The target is a DUF4248 domain-containing protein from Bacteroides: MKEEKSTFTVRSYTKSELAHLYNPQLTLKNATQVLRRWILHNSELYAGLVHLGYQDRNRIFTPRQVQEIINYLGEP

The starting binder is a nanobody, numbered sequentially along its chain: QVQLQESGGGLVQAGGSLRLSCAASGSIDDNSMAGWYRQAPGKQREFVAISLRKHGNAAGSVKGRFTISRDNAKNTVYLQMNSLEPEDTAVYYCNVMDVTGSYWGQGTQVTVSA

Every structure and outcome here reflects a computed prediction of the interface, and none is a laboratory measurement.

Q: Would the N95Y variant be preferred over the starting design for engaging the target?

A: No, the starting design is predicted to bind better and remains the working design. Binder N95, in CDR3, has no steady partner on the target, yet with tyrosine there the nanobody cannot be placed with confidence. The site may lack room for an aromatic ring.

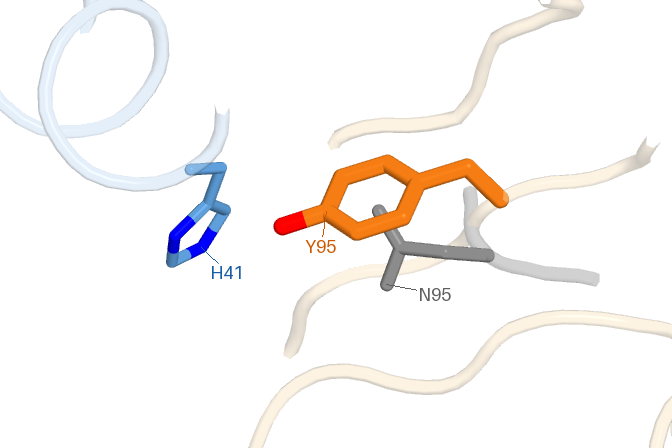
N95Y is shown near target H41, with the old side chain in gray, the new one in orange and the target in blue. In every panel, a dashed line is a polar contact in that particular model; only those that persist from model to model count as bonds in the text.

Q: Would S102D help or hurt the interaction with the target?

A: Neither, really, according to the prediction. This CDR3 position only brushes target H41, whether it holds serine or aspartate. The added charge finds no new partner, and serine stays.

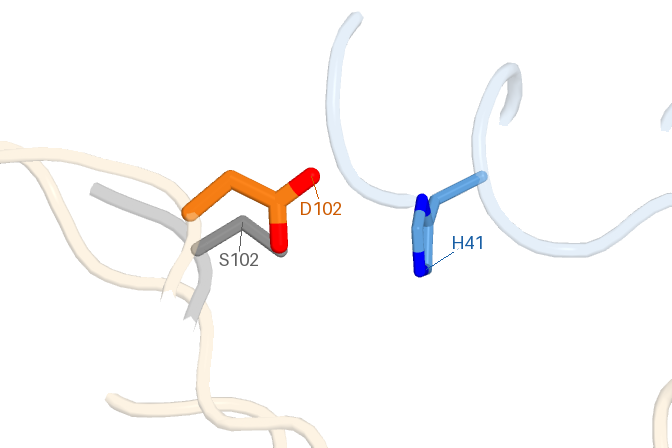
S102D is shown with target H41.

Q: Would the N31I variant hurt the binder's grip on the target?

A: Yes, it is expected to weaken binding. Binder N31, in CDR1, lightly touches target Y22, N23, Q25 and W38, while the isoleucine variant has no reliable binding position. These largely polar neighbors may suit an amide better than a branched hydrocarbon, and N31 is kept.

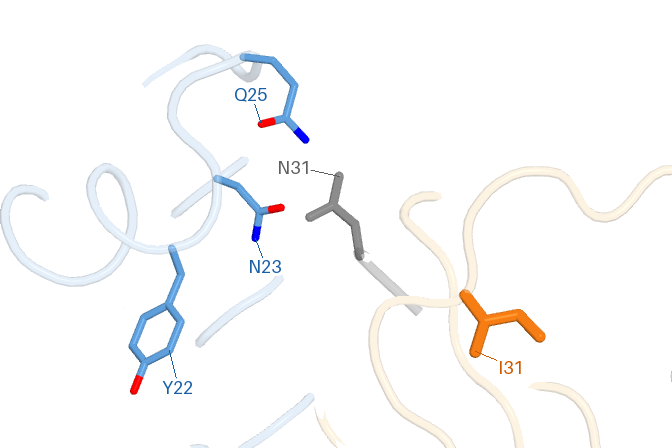
N31I is laid onto the earlier design's pose, beside target Y22, N23 and Q25.

Q: Do H55V and N57L together improve or worsen binding?

A: They worsen predicted binding, and both are dropped. In CDR2, binder H55 and N57 each hydrogen-bond to the backbone of target N71. H55 also rests against target L73 and G74, and N57 against Y72. Valine and leucine side chains cannot form such bonds, which may be why the modelled complex becomes uncertain, though the pair's effects cannot be separated.

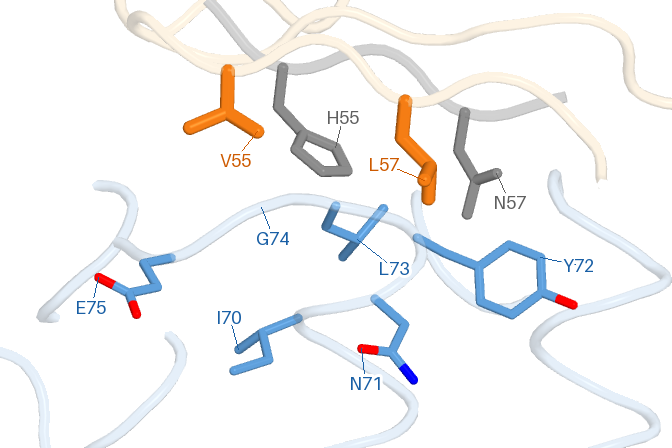
H55V and N57L are shown with the target stretch from I70 to E75.

Q: Does H55S alone make the nanobody bind better?

A: No, it is predicted to bind worse, so histidine stays. With serine, no dependable arrangement replaces the contacts with target N71, L73 and G74. Polarity alone seems insufficient: serine can hydrogen-bond, but it lacks the reach and packing surface of the histidine ring.

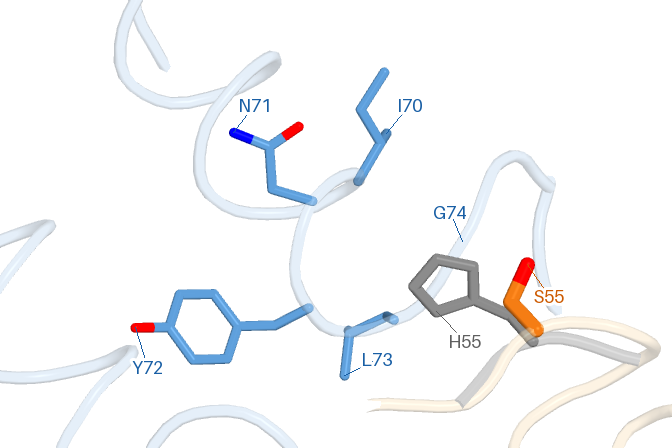
H55S is shown with target I70, N71, Y72, L73 and G74.

Q: Does combining M33I with V99T raise, lower or preserve binding?

A: It lowers predicted binding, and the working design is unchanged. Binder M33, in CDR1, lies against target W38 and L73, while V99, in CDR3, meets target L26. The variant cannot be positioned confidently. One mutation adds branching near the backbone and the other adds a hydroxyl, and either or both could be responsible.

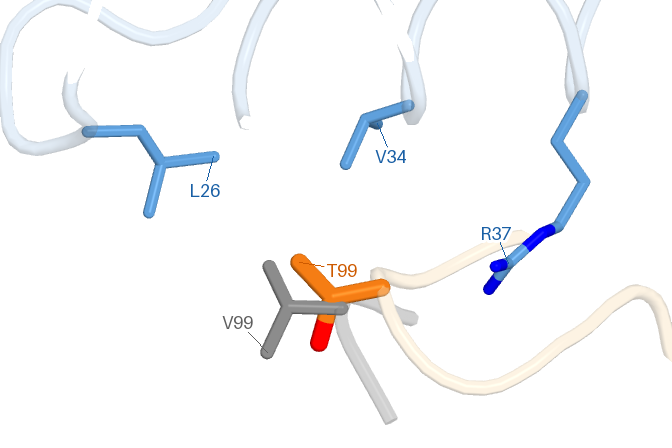
V99T is shown with target L26, V34 and R37.

Q: Would the L52R variant be preferred over the working design?

A: Yes, it is predicted to bind far better and becomes the working design. Binder L52, in CDR2, packs against target Y22 and W38. Arginine keeps that packing and adds hydrogen bonds to the backbone of target L73 and E75. Its hydrocarbon stem plausibly does leucine's job while its charged tip reaches backbone oxygens.

Elsewhere, binder N31 gains hydrogen bonds to target N23 and the Y22 backbone, and the backbone of binder V99 bonds to target R37. In exchange, binder R53 loses its bond to target Y22, and binder Y37 and N57 stop packing against target H41 and Y72, respectively.

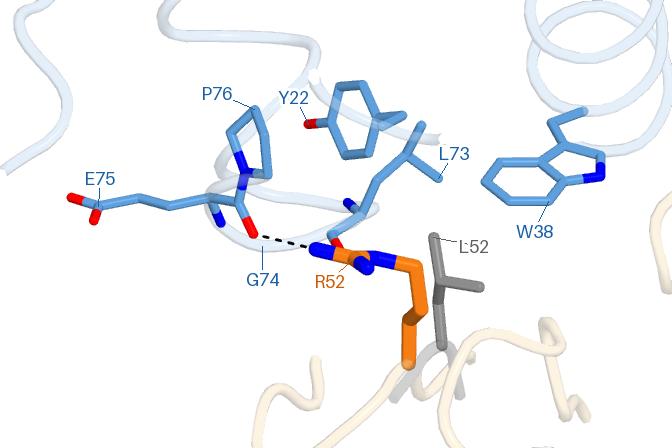
L52R is shown with target Y22, W38 and L73 through P76.

Q: Would A58K help or hurt the interaction?

A: It would hurt, and the predicted loss is large. Binder A58, in CDR2, grazes target E44. Lysine might seem a natural partner for that acid, but it makes no lasting target contact. Binder Y37 even regains its packing against target H41, so the contacts do not explain the loss. Alanine stays.

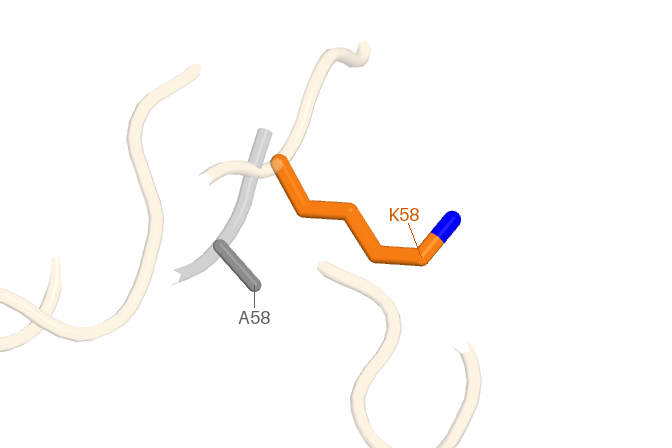
A58K is shown with no target residue close enough to draw.

Q: Would V99T together with G101D hurt the binder's grip?

A: No, the pair improves predicted binding, and both CDR3 mutations join the working design. Threonine, similar in shape to valine, keeps the packing against target L26 and V34 and the backbone bond to target R37. Binder D101, like the glycine before it, only skims R37. Elsewhere, binder Y37 gains packing against target H41, and binder H55 against target Y72.

Attraction between the aspartate and the arginine may contribute, but neither mutation can be credited alone. Since threonine is acceptable here, suspicion for the earlier M33I and V99T result shifts toward isoleucine, although the surrounding design differs.

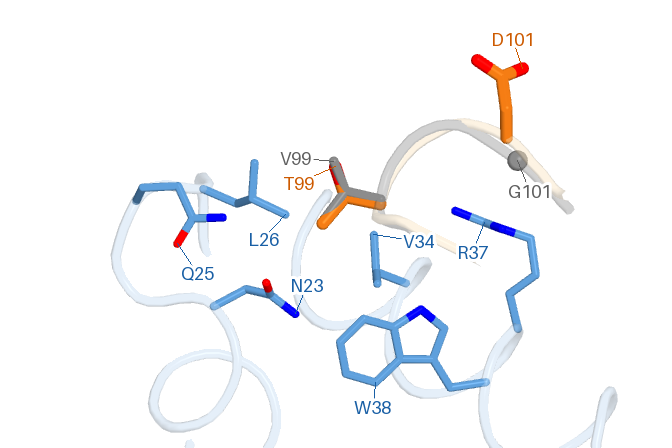
V99T and G101D are shown with target residues including L26, V34 and R37.

Q: Can you tell whether M97S with S102E improves or worsens binding?

A: The pair worsens predicted binding greatly and is discarded. Binder M97, in CDR3, lies across target R37, W38 and H41, whereas serine offers only hydrogen bonding to R37. Glutamate at 102 turns a faint touch on target H41 into packing and hydrogen bonding. Meanwhile, binder Y37 loses a hydrogen bond to H41, and binder H55 loses packing against target N71 and Y72. The new polar contacts probably cannot repay the lost packing, though neither mutation is tested alone.

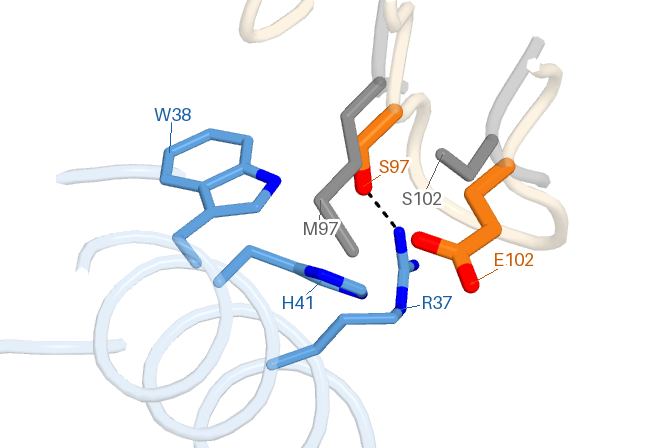
M97S and S102E are shown with target R37, W38 and H41.

Q: Does S102D make the current working design bind better?

A: No, computed binding stays about the same, and serine is retained. Either residue makes only glancing contact with target H41. Binder H55 loses its packing against target Y72, with no apparent cost.

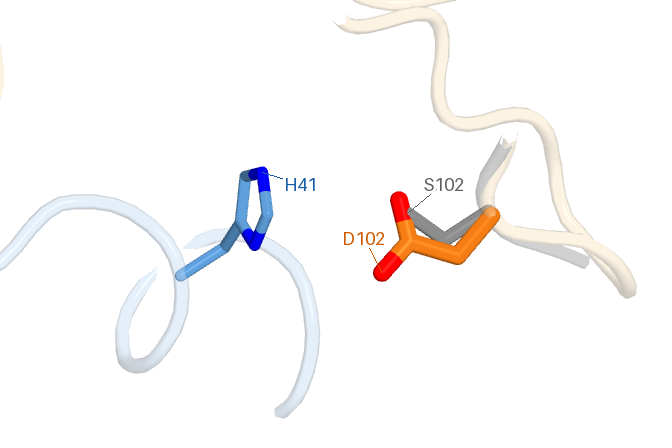
S102D is shown beside target H41.

Q: Does N95P raise, lower or preserve binding?

A: It lowers predicted binding, so asparagine stays. In the working design, binder N95 now both packs against target H41 and hydrogen-bonds to it. Proline keeps the packing but loses the bond, and it may also strain the base of CDR3. Together with N95Y, this suggests a preference for a compact polar side chain.

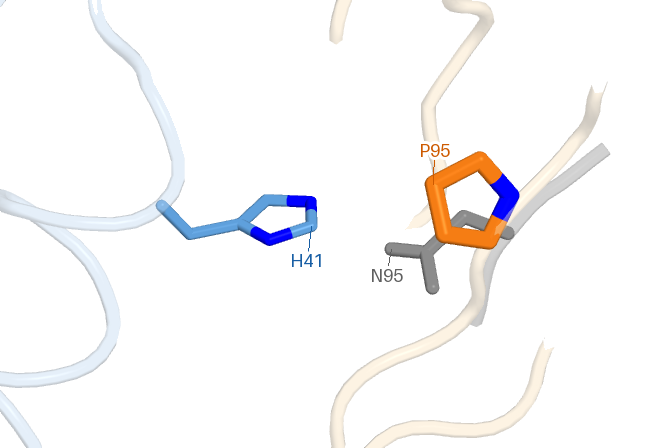
N95P is shown with target H41.

Q: Would the T100V variant be preferred over the working design?

A: No, neither is predicted to bind better, and T100 remains. Both side chains at this CDR3 position just reach target R37. Exchanging the hydroxyl for a methyl group seems to matter little with so slight a contact.

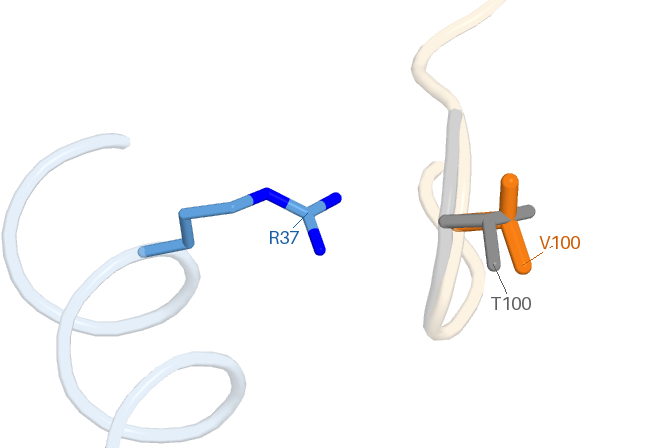
T100V is shown with target R37.

Q: Would M33V help or hurt the interaction?

A: It is predicted to help, and V33 enters the working design. Binder M33 at this stage packs only against target W38, while valine meets both W38 and L73. The gain comes even though binder Y37 loses its hydrogen bonds to target H41 and binder M97 loses packing against target R37.

A short, less flexible side chain may fit this hydrophobic patch more neatly. Isoleucine is branched too, but larger, so exact size may matter, although M33I appears only alongside another mutation in an earlier design.

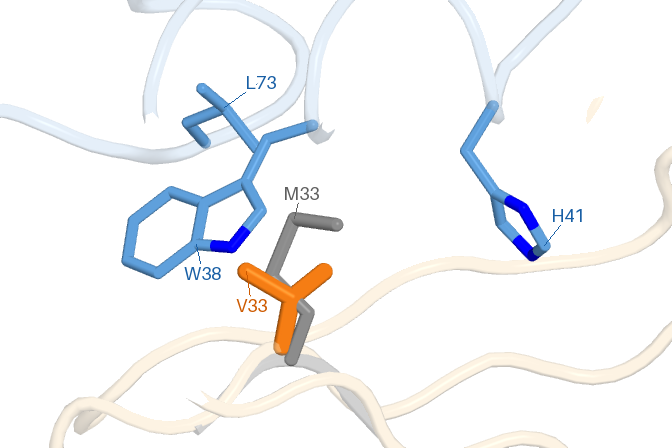
M33V is shown with target W38, H41 and L73.

Q: Would the A34V variant hurt the binder's grip?

A: No, modelled binding holds steady. Although it adjoins binder V33 in CDR1, position 34 has no consistent target contact as either alanine or valine. The extra hydrophobic bulk brings no evident benefit, and alanine is kept.

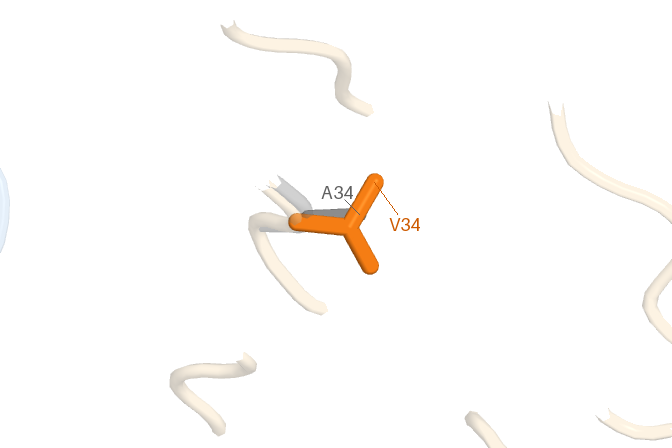
The binder's A34V is shown with no target residue near enough to draw.

Q: With V33 in place, does S102D improve or worsen binding?

A: Neither; the prediction again looks neutral, and serine stays. Both residues lie at the fringe of target R37 and H41. Merely placing an acid near an arginine does not ensure a salt bridge.

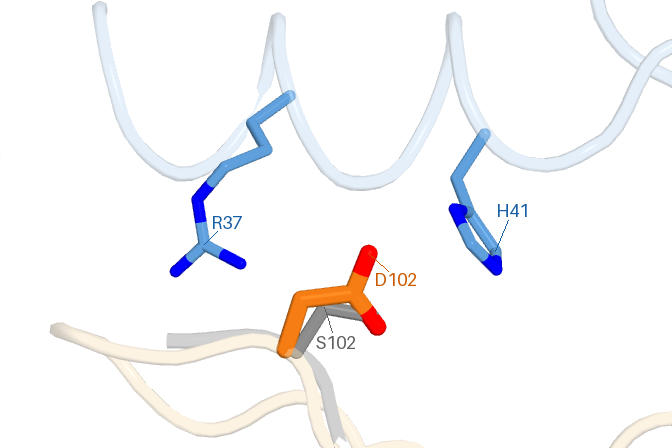
S102D is shown with target R37 and H41.

Q: Does S32D make the nanobody bind the target better?

A: No, binding is expected to stay about the same. Neither serine nor aspartate at this CDR1 position engages the target steadily, although binder N31 and V33 on either side do. The mutation is not carried forward.

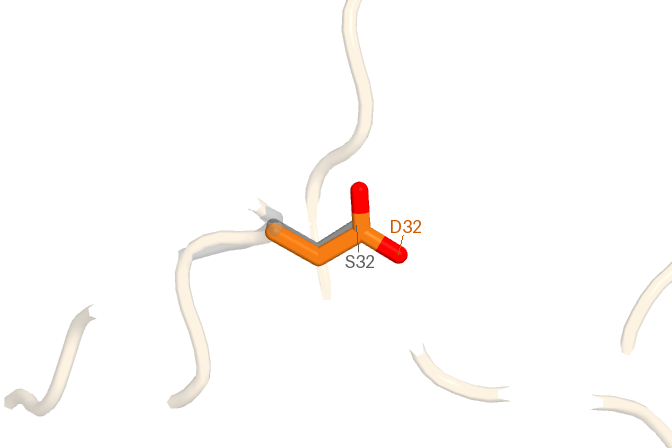
S32D is shown with no target residue within drawing range.

Q: Does D98K raise, lower or preserve binding?

A: It lowers predicted binding, and aspartate is retained. Binder D98, in CDR3, uses its backbone to hydrogen-bond to target R37 and W38, while lysine is left with only a faint touch on W38. Reversing the charge near R37 may push the loop away, which would explain how a side-chain change removes backbone bonds.

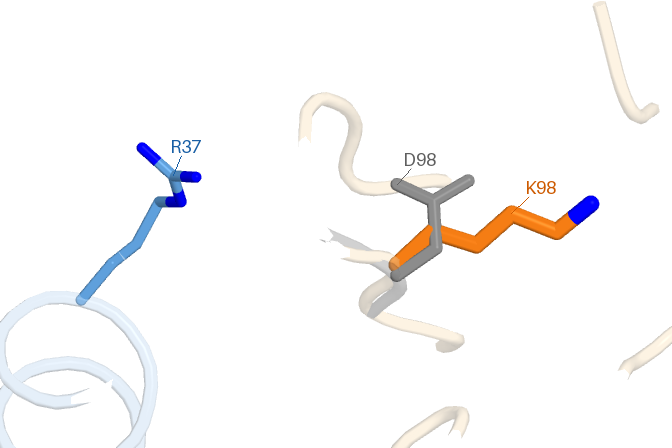
D98K is shown with target R37.

The best design overall carries M33V, L52R, V99T and G101D, and is predicted to bind far better than the start, with a confidently modelled interface.

Its sequence is: QVQLQESGGGLVQAGGSLRLSCAASGSIDDNSVAGWYRQAPGKQREFVAISRRKHGNAAGSVKGRFTISRDNAKNTVYLQMNSLEPEDTAVYYCNVMDTTDSYWGQGTQVTVSA

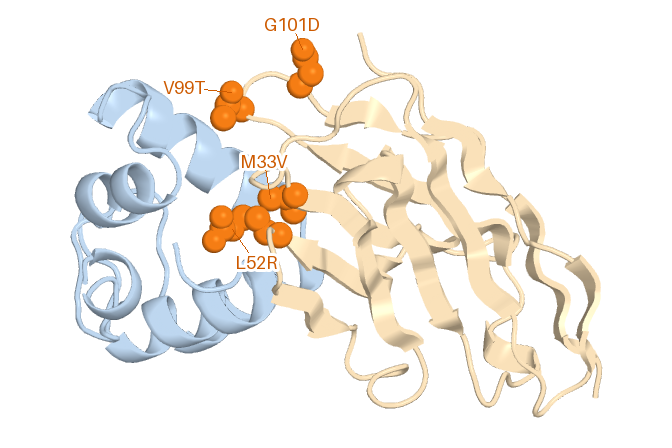
The whole final complex is shown with the target in pale blue, the binder in pale orange and the side chains that differ from the start as orange spheres.

What, then, does this target want from a binder? The predictions favor close packing around target W38, bordered by hydrogen bonds to the target's backbone. Arginine at binder position 52 supplies both and gives the clearest gain. A compact valine at 33 covers target W38 and L73, and methionine at 97 spans W38 and H41. Binder F47 and I50 against target Y72, and binder Y37 and W104 against target H41, extend the packing, though no variant tests them.

Around that center, the predictions favor keeping the binder's polar contacts: N31 for target Y22 and N23, H55 and N57 for the N71 backbone, N95 for H41, and D98 for R37 and W38. Binder T99 and D101 are favored as a pair. The mutations tried singly at binder positions 32, 34, 100 and 102 make little computed difference. The predictions argue against replacing the polar contacts with hydrophobic side chains, shrinking H55 or probably M97 to serine, and placing lysine at 58 or 98.